# Minibinder variants against a DUF3168 domain-containing protein

The target is a DUF3168 domain-containing protein from Brucellaceae.

Target sequence: MNGAALVLQKAILAWLQAAPLLMEKLHGQGIYDNVPPHAAFPYISFGQSQIYAWDTDSGTGEEHNLVLHIWARSNGRRQVLELMMLVEGLMEALASSQQKPDIGGYHLVNLTLQSSQTRNDDLRDGYNGQLRYRAVTEKIEGA

Starting binder sequence: DTKFEEREFAFTQRQLAKDIKDFEKTLKAVQESDGGDLDDLLLELKLVGNRVTATAKRLAAAREALIAARAQ

Backbone model:
């Protein structure tokens, strides 16, 4: 029962990769579901998602807690904050889009920002931004 | 039953309170800044403010969903 999670992650990845300004700021290659060795800063990666049952009167669904991580160099606190704001705007646009992405057998019912944090890592001379989202998906009947 | 809607409303209320507290902390940092890091603090304040707005929007939706669920 976690097929929705994989499909949602792929849809979010595709949505973000389609945004020219974001990809420009990431040098055209910096969004990963599996971060490669030696990935150059800045980059975005998916964190681990948590999935819970979401009961509705109309059917069955899943609640997702998913995380996006943004990494940049230490002089990049502003860079992390700027990237977080770009991603936040793109995720809000996805949440309100009437042009639904292909979620492969699921409706995306909602997608909302739950938390945002930044952390420095003095040992690695870098900054991490974390955006945590809540999403609800609902299985398409007959699909 | 209204169990999910009640949980969503209660959770979102707690989340909004936390977000407002985070906003107040960041605002205090802006107010106490001597100017050297002010631009970055203002950007951080905007980011936390966006989070407050998102949670407030979710709270309104959760309230409407709960009202609708109770009417059934």
């Amino acid at each position: 029962m976690n097929g929705a999670a994989l499909v949602l992650q792929k849809a979010i990845l595709a949505w973000l990769q389609a945004a020219p300004l974001l990809m420009e700021k990431l040098h055209g290659q910096g969004i990963y579901d599996n971060v490669p060795p030696h990935a150059a800063f800045p980059y975005i990666s998916f964190g681990q998602s948590q999935i819970y049952a979401w009961d509705t009167d109309s059917g069955t669904g899943e609640e997702h807690n998913l995380v996006l991580h943004i990494w940049a160099r230490s002089n990049g606190r502003r860079q992390v904050l700027e990237l977080m704001m770009l991603v936040e705007g793109l995720m809000e646009a996805l949440a309100s889009s009437q042009q639904k992405p292909d979620i492969g057998g699921y409706h995306l019912v909602n997608l909302t920002l739950q938390s945002s944090q930044t952390r420095n890592d003095d040992l690695r001379d870098g900054y991490n931004g974390q955006l945590r989202y809540r999403a609800v998906t609902e299985k398409i009947e007959g699909a | 039953d209204t169990k999910f809607e009640e949980r969503e409303f209660a959770f979102t209320q707690r989340q909004l309170a936390k977000d407002i507290k985070d906003f107040e902390k960041t605002l205090k940092a802006v107010q106490e800044s001597d100017g050297g890091d002010l631009d970055d603090l203002l950007l951080e304040l905007k980011l936390v403010g966006n989070r407050v707005t998102a949670t407030a929007k979710r709270l309104a939706a959760a309230r409407e969903a709960l009202i609708a669920a109770r009417a059934q």

All structures and effects on binding described here are computed predictions, not measurements.

## 1. F4W

The starting binder is the first template, meaning the best design so far. Its Phe4, in helix 1, rests against target Trp54. F4W has a neutral predicted influence on binding, so the template stays. Trp4 keeps that contact and also reaches target Val109, apparently to no advantage.

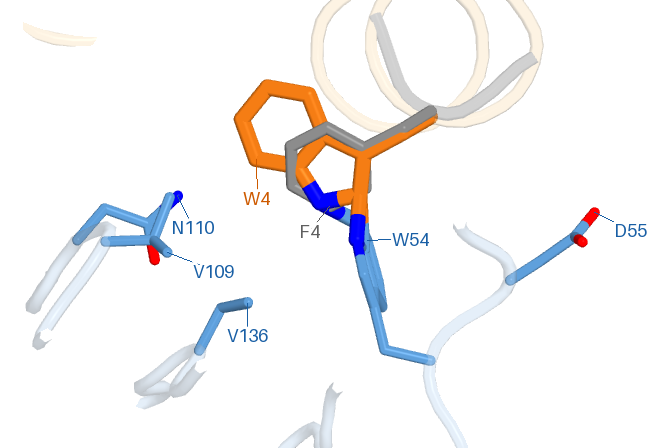
F4W near target Trp54 and Val109, with the old binder overlaid on the new pose, the old side chain gray, the new one orange and target residues blue. These views use one predicted model apiece and draw its polar contacts as dashes; the text follows the consensus of the predictions, so the two can differ.

## 2. F4I

F4I swaps the same ring on target Trp54 for a branched aliphatic side chain. Modelling estimates that binding is about unchanged, and Phe4 stays. Ile4 still meets target Trp54, suggesting that this contact does not require an aromatic residue.

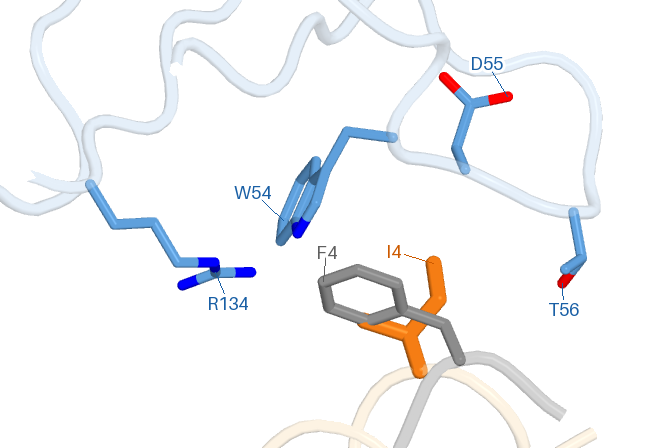
F4I beside target Trp54, Asp55 and Arg134.

## 3. E8V+R51K+Q72N

Binder Glu8, in helix 1, forms a salt bridge with target Arg134. Binder Arg51, in helix 2, lies against target Leu113 and Ser115 and hydrogen-bonds to Ser116, while the binder's terminal Gln72 grazes target Asp57. With E8V+R51K+Q72N, binding is expected to decrease relative to the template. The mutant cannot be placed reliably on the target. Removing the acid opposite target Arg134 may contribute, but the changes cannot be separated here.

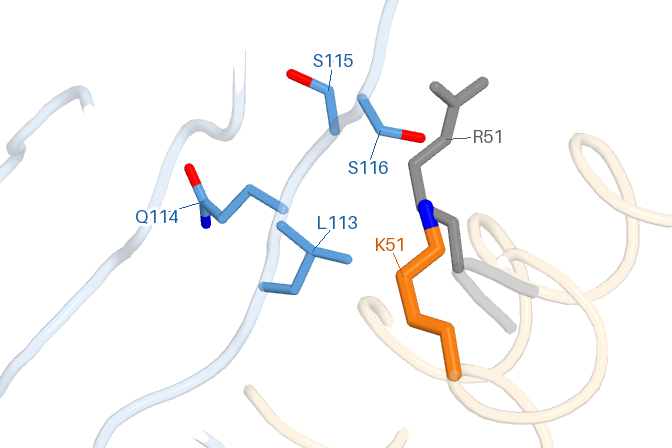
R51K beside target Leu113, Ser115 and Ser116.

## 4. L47Y

Binder Leu47, in helix 2, sits on Met84, Met85 and Glu88 of a target helix. Incorporating L47Y is not predicted to alter affinity appreciably, and it is not kept. Tyr47 adds contact with target Leu81 and hydrogen bonds to Glu88 and Ser116. However, binder Leu43 and Lys46 lose touch with target Met85, so gains and losses may cancel.

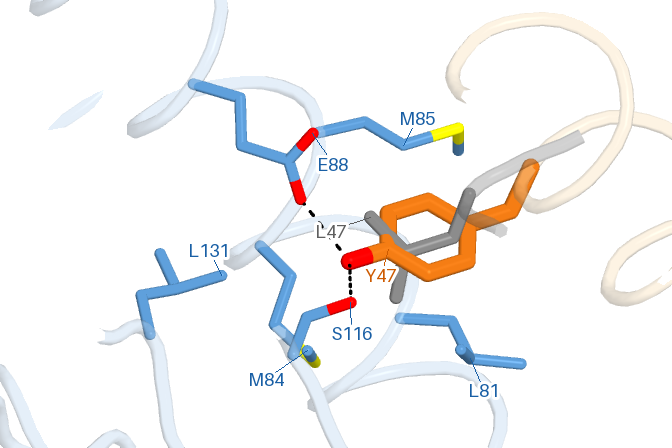
L47Y among target Leu81, Met84, Met85, Glu88 and Ser116.

## 5. D19E

D19E lengthens an acidic side chain in binder helix 1 that only brushes target Gln114. This change greatly strengthens the predicted interaction, and the mutant becomes the template. Glu19 has no stable contact with the target. Elsewhere, binder Arg51 gains a salt bridge with target Glu88 and leaves target Ser115. The effect may be indirect, since the contacts at position 19 do not explain it.

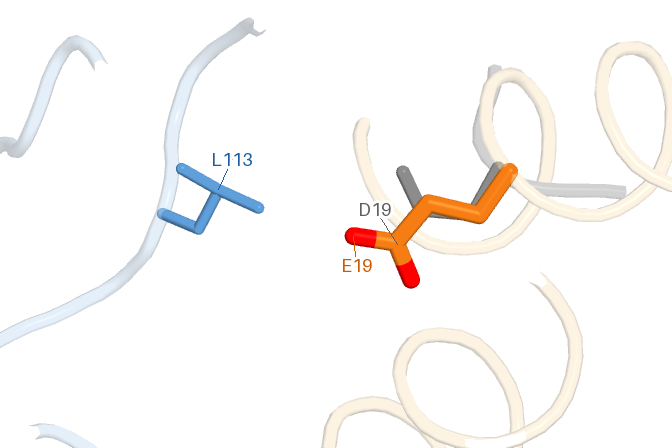
D19E and target Leu113, with the old binder overlaid on the new pose.

## 6. K18L

Binder Lys18, in helix 1, makes only glancing contact with target Gln114. K18L is predicted to be highly detrimental to binding relative to the template. No dependable bound arrangement emerges. Leucine may be a poor match for polar surroundings, though so light a contact does not account for so large a loss.

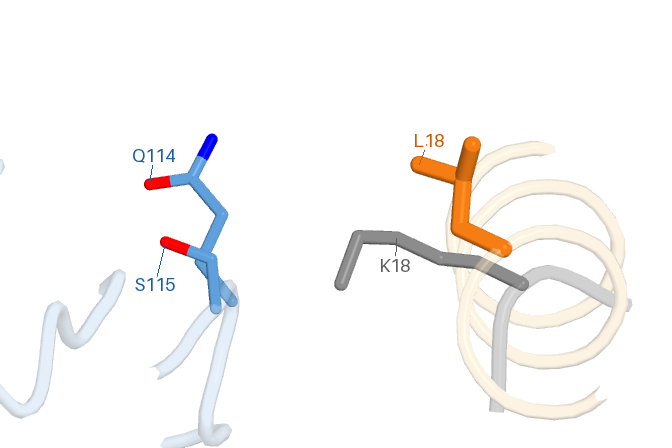
K18L near target Gln114 and Ser115.

## 7. D1K+L43D+R51N

The binder's terminal Asp1 lies near the like-charged target Asp57, and its helix 2 residue Leu43 covers target Leu81 and Met85. Binder Arg51 engages target Glu88, Leu113 and Ser116. D1K+L43D+R51N strongly disfavors modelled binding. The mutant's position on the target is uncertain. Plausible causes include an acid on a nonpolar patch and an asparagine too short to replace arginine.

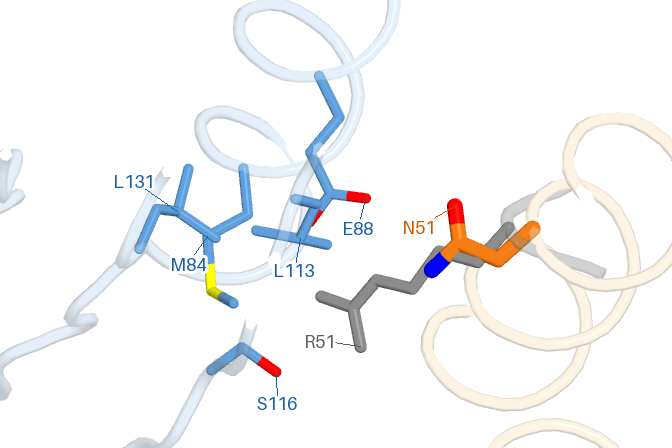
R51N near target Glu88, Leu113 and Ser116, with the mutant overlaid on the template's pose.

## 8. E8L+L47M+R58I

Binder Glu8 pairs with target Asn110 and Arg134, and binder Leu47 rests on target Met84 and Met85. Further along helix 2, binder Arg58 forms a salt bridge with target Glu92 and touches Thr112. Modelling estimates that E8L+L47M+R58I sharply diminishes binding. No trustworthy complex results, perhaps because nonpolar residues at 8 and 58 cannot pair with the target's charges.

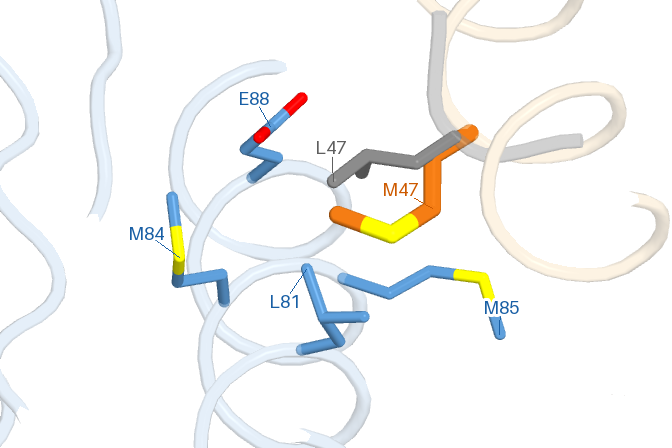
L47M among target Leu81, Met84, Met85 and Glu88.

## 9. E8N

E8N puts a shorter, neutral amide in place of the binder glutamate that contacts target Asn110 and Arg134. For this mutant, binding is expected to fall below the template's. Asn8 keeps the hydrogen bond to target Asn110 but lacks the salt bridge to Arg134, which suggests that the charge pair matters.

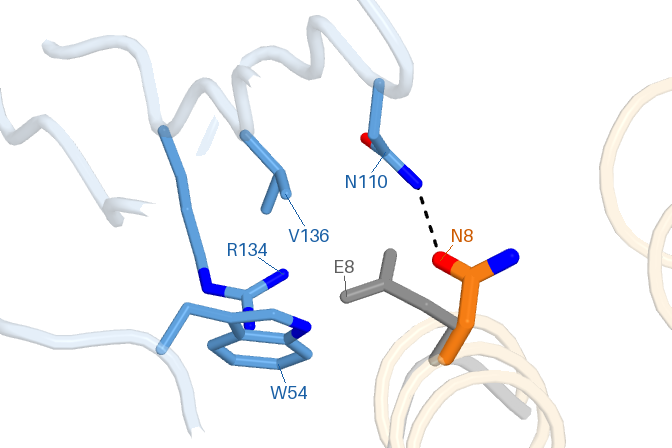
E8N beside target Trp54, Asn110 and Arg134.

## 10. F11T+D39Q+R51L

Binder Phe11, in helix 1, leans on target Arg134, and binder Asp39, in helix 2, skims target Arg78. Binder Arg51 contacts target Glu88, Leu113 and Ser116. Incorporating F11T+D39Q+R51L is predicted to reduce affinity severely.

The binder shifts. Its Gln39 hydrogen-bonds to target Arg78, but its Thr11 finds no steady partner, and its Leu51 touches target Leu113 and Ser115 without arginine's polar bonds. Binder Phe4 also leaves target Trp54, and binder Glu8 loses its salt bridge. These losses probably outweigh the new contacts.

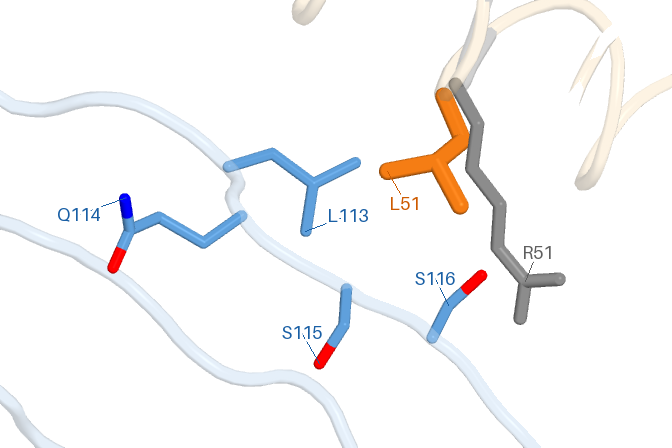
R51L near target Leu113, Ser115 and Ser116, with the old binder overlaid on the new pose.

## 11. N50D

Binder Asn50, in helix 2, hardly reaches target Met85. The computed effect of N50D is a weaker interaction with the target. Asp50 makes the same faint contact, so the contacts offer no explanation. Longer-range repulsion from target Glu88 is one possibility.

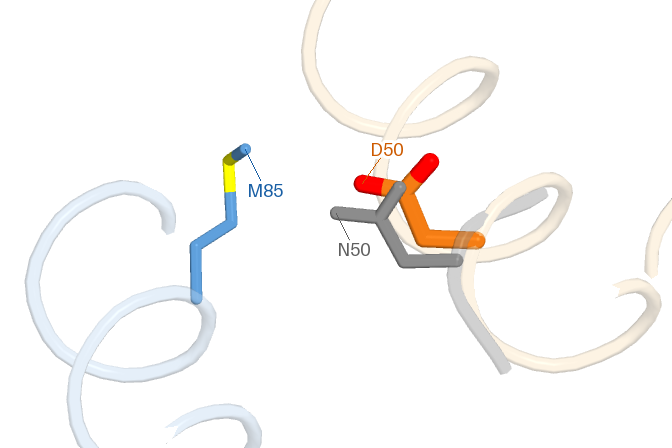
N50D next to target Met85.

## 12. E8Y

E8Y places a bulky ring where binder Glu8 bonds with target Asn110 and Arg134. It is predicted to be very harmful to binding compared with the template. The mutant has no well-defined binding mode. As with asparagine, the missing negative charge is a likely cause, and the ring's size may add to it.

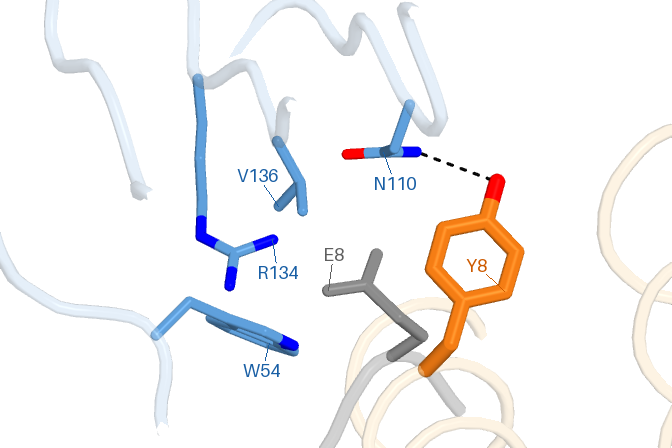
E8Y beside target Trp54, Asn110 and Arg134.

## 13. K18T

K18T shortens the binder lysine that grazes target Gln114. This change at the interface's edge disfavors predicted binding. Thr18 makes no lasting target contact. Since leucine also loses here, lysine's reach or positive charge may be useful.

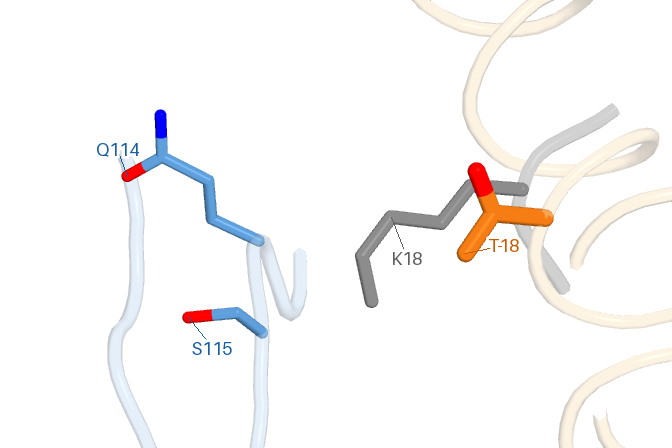
K18T near target Gln114 and Ser115.

## 14. F11N+D40E+E44P

Binder Phe11 lies against target Arg134, while Asp40 and Glu44 in binder helix 2 form salt bridges with target Arg78 and Arg77, respectively. Modelling estimates that F11N+D40E+E44P greatly diminishes binding. The complex is too uncertain to read contacts from. Proline removes a charge and tends to break helices, making it a suspect, though it is not tested alone.

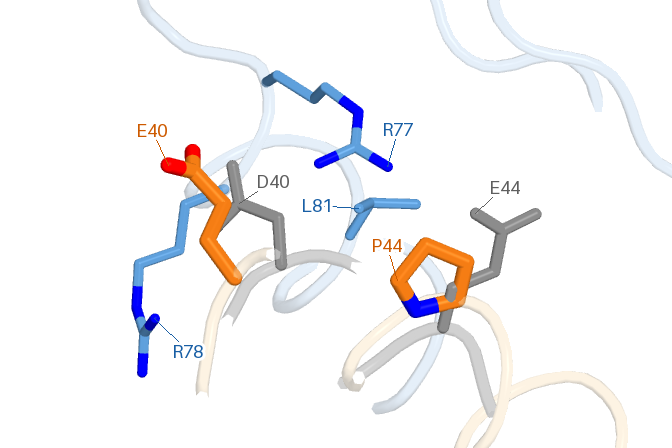
D40E+E44P facing target Arg77, Arg78 and Leu81.

## 15. L47F

L47F makes the binder residue on target Met84 and Met85 aromatic. With this change, binding is expected to drop far below the template's. Phe47 keeps both methionines and reaches target Ser116, which loses its hydrogen bond to binder Arg51. The ring may displace that bond. Tyrosine, tolerated on the starting binder, can itself bond to target Ser116 through a hydroxyl that phenylalanine lacks.

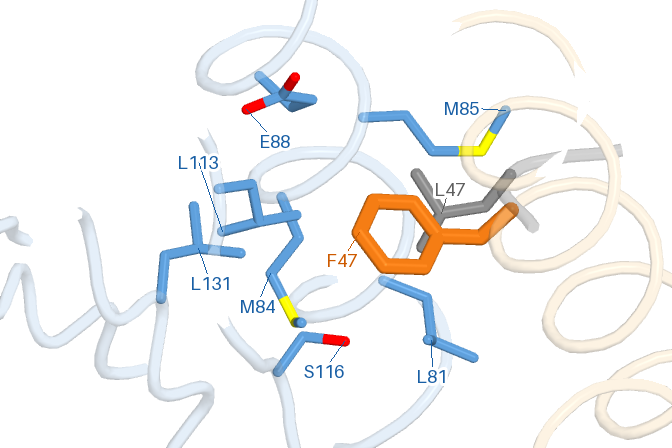
L47F among target Met84, Met85, Glu88 and Ser116.

## 16. T12H+E19D+K46E

Thr12 and Glu19, in binder helix 1, have no stable target contacts, and binder Lys46, in helix 2, rests on target Met85. Incorporating T12H+E19D+K46E is predicted to boost affinity. This mutant becomes the template, undoing D19E.

Binder His12 hydrogen-bonds to target Thr112, which binder Phe11 now touches too. Binder Glu46 stays on target Met85, binder Asp19 again brushes target Gln114, and binder Arg51 loses its salt bridge to target Glu88. A closer fit along the target strand may explain the gain, but no single change can be credited.

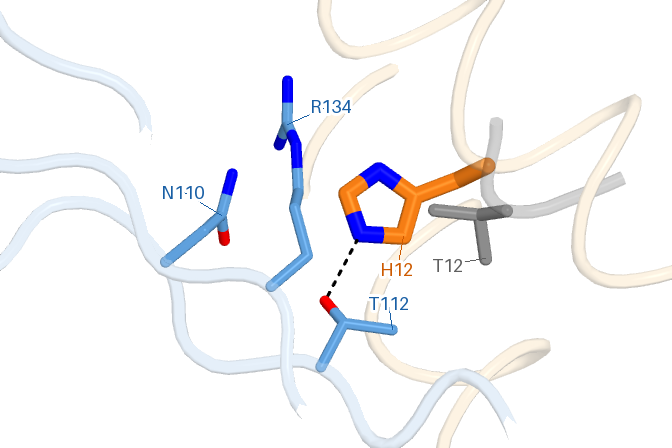
T12H beside target Asn110, Thr112 and Arg134.

## 17. R58K

Binder Arg58 forms a salt bridge with target Glu92 and a hydrogen bond to the backbone of target Leu111. R58K strengthens the modelled interaction and joins the template. Lys58 keeps both bonds and also settles against target Thr112, while binder Ala54 meets target Glu92. The slimmer cation may let the surfaces sit closer.

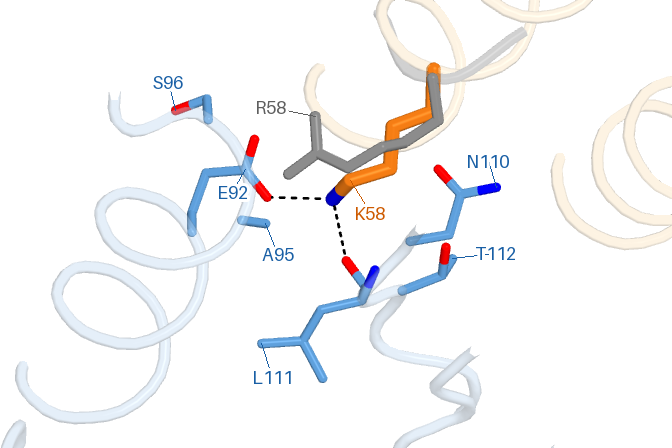
R58K near target Glu92, Leu111 and Thr112.

## 18. F11E+D39Q+L47Y

Binder Phe11 now covers target Thr112, Gln114 and Arg134. Binder Asp39 skims target Arg78, and binder Leu47 sits on target Met84, Met85 and Glu88. F11E+D39Q+L47Y is predicted to be strongly detrimental relative to the template. No reliable placement is found. L47Y alone is neutral on the starting binder, so loss of the Phe11 ring is a reasonable but unproven explanation.

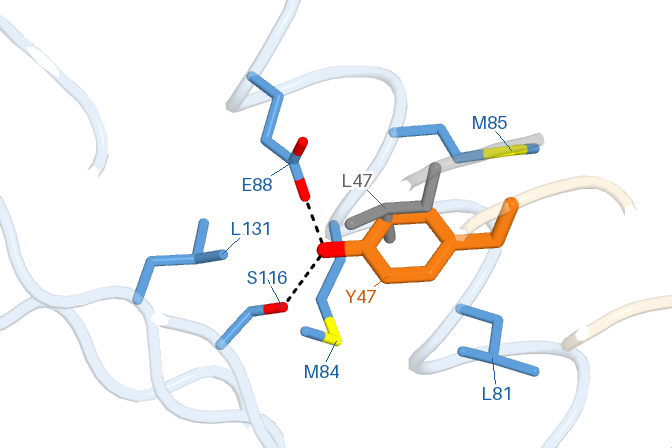
L47Y among target Met84, Met85, Glu88 and Ser116.

## The resulting design and what the target wants

The best design is mutant 17, which carries T12H+K46E+R58K relative to the start. It is predicted to bind far better than the starting binder, with a confidently modelled interface.

Final binder sequence: DTKFEEREFAFHQRQLAKDIKDFEKTLKAVQESDGGDLDDLLLELELVGNRVTATAKKLAAAREALIAARAQ

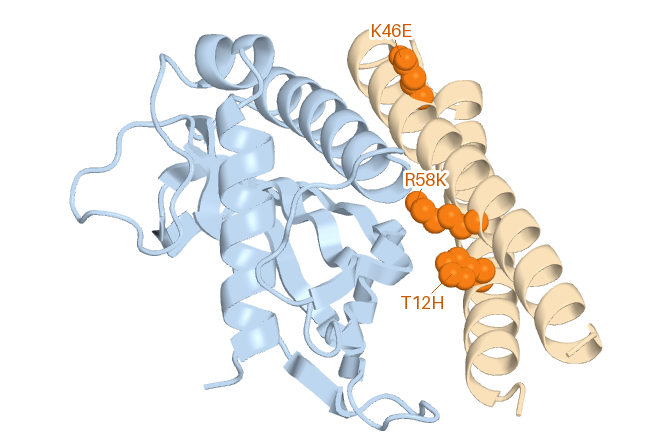
The whole final complex, with the target pale blue, the binder pale orange and the side chains of T12H+K46E+R58K as orange spheres.

On binder helix 1, the predictions favor an acid at position 8, opposite target Arg134, and lysine at 18, which in the final design hydrogen-bonds to the backbone of target Gln114, as does binder Gln15. Position 4 accepts phenylalanine, tryptophan or isoleucine against target Trp54. A ring at 11 and histidine at 12 appear to suit the strand around target Thr112, although both are judged only from combined changes.

On helix 2, the favored design places nonpolar Leu43 and Leu47 over target Leu81, Met84 and Met85, and matches the surrounding charges. Binder Asp40 and Glu44 face target Arg78 and Arg77, and lysine is preferred over arginine at 58, opposite target Glu92. The binder's long Arg51 reaches target Ser116, and every mutant replacing it fares worse, though always alongside other changes.

The predictions argue against removing the charge at 8 or 18, and against phenylalanine at 47 or aspartate at 50. Less directly, they discourage an acid at 43 and proline within helix 2. Overall they favor keeping the salt bridges and hydrogen bonds around the nonpolar patch over adding bulk.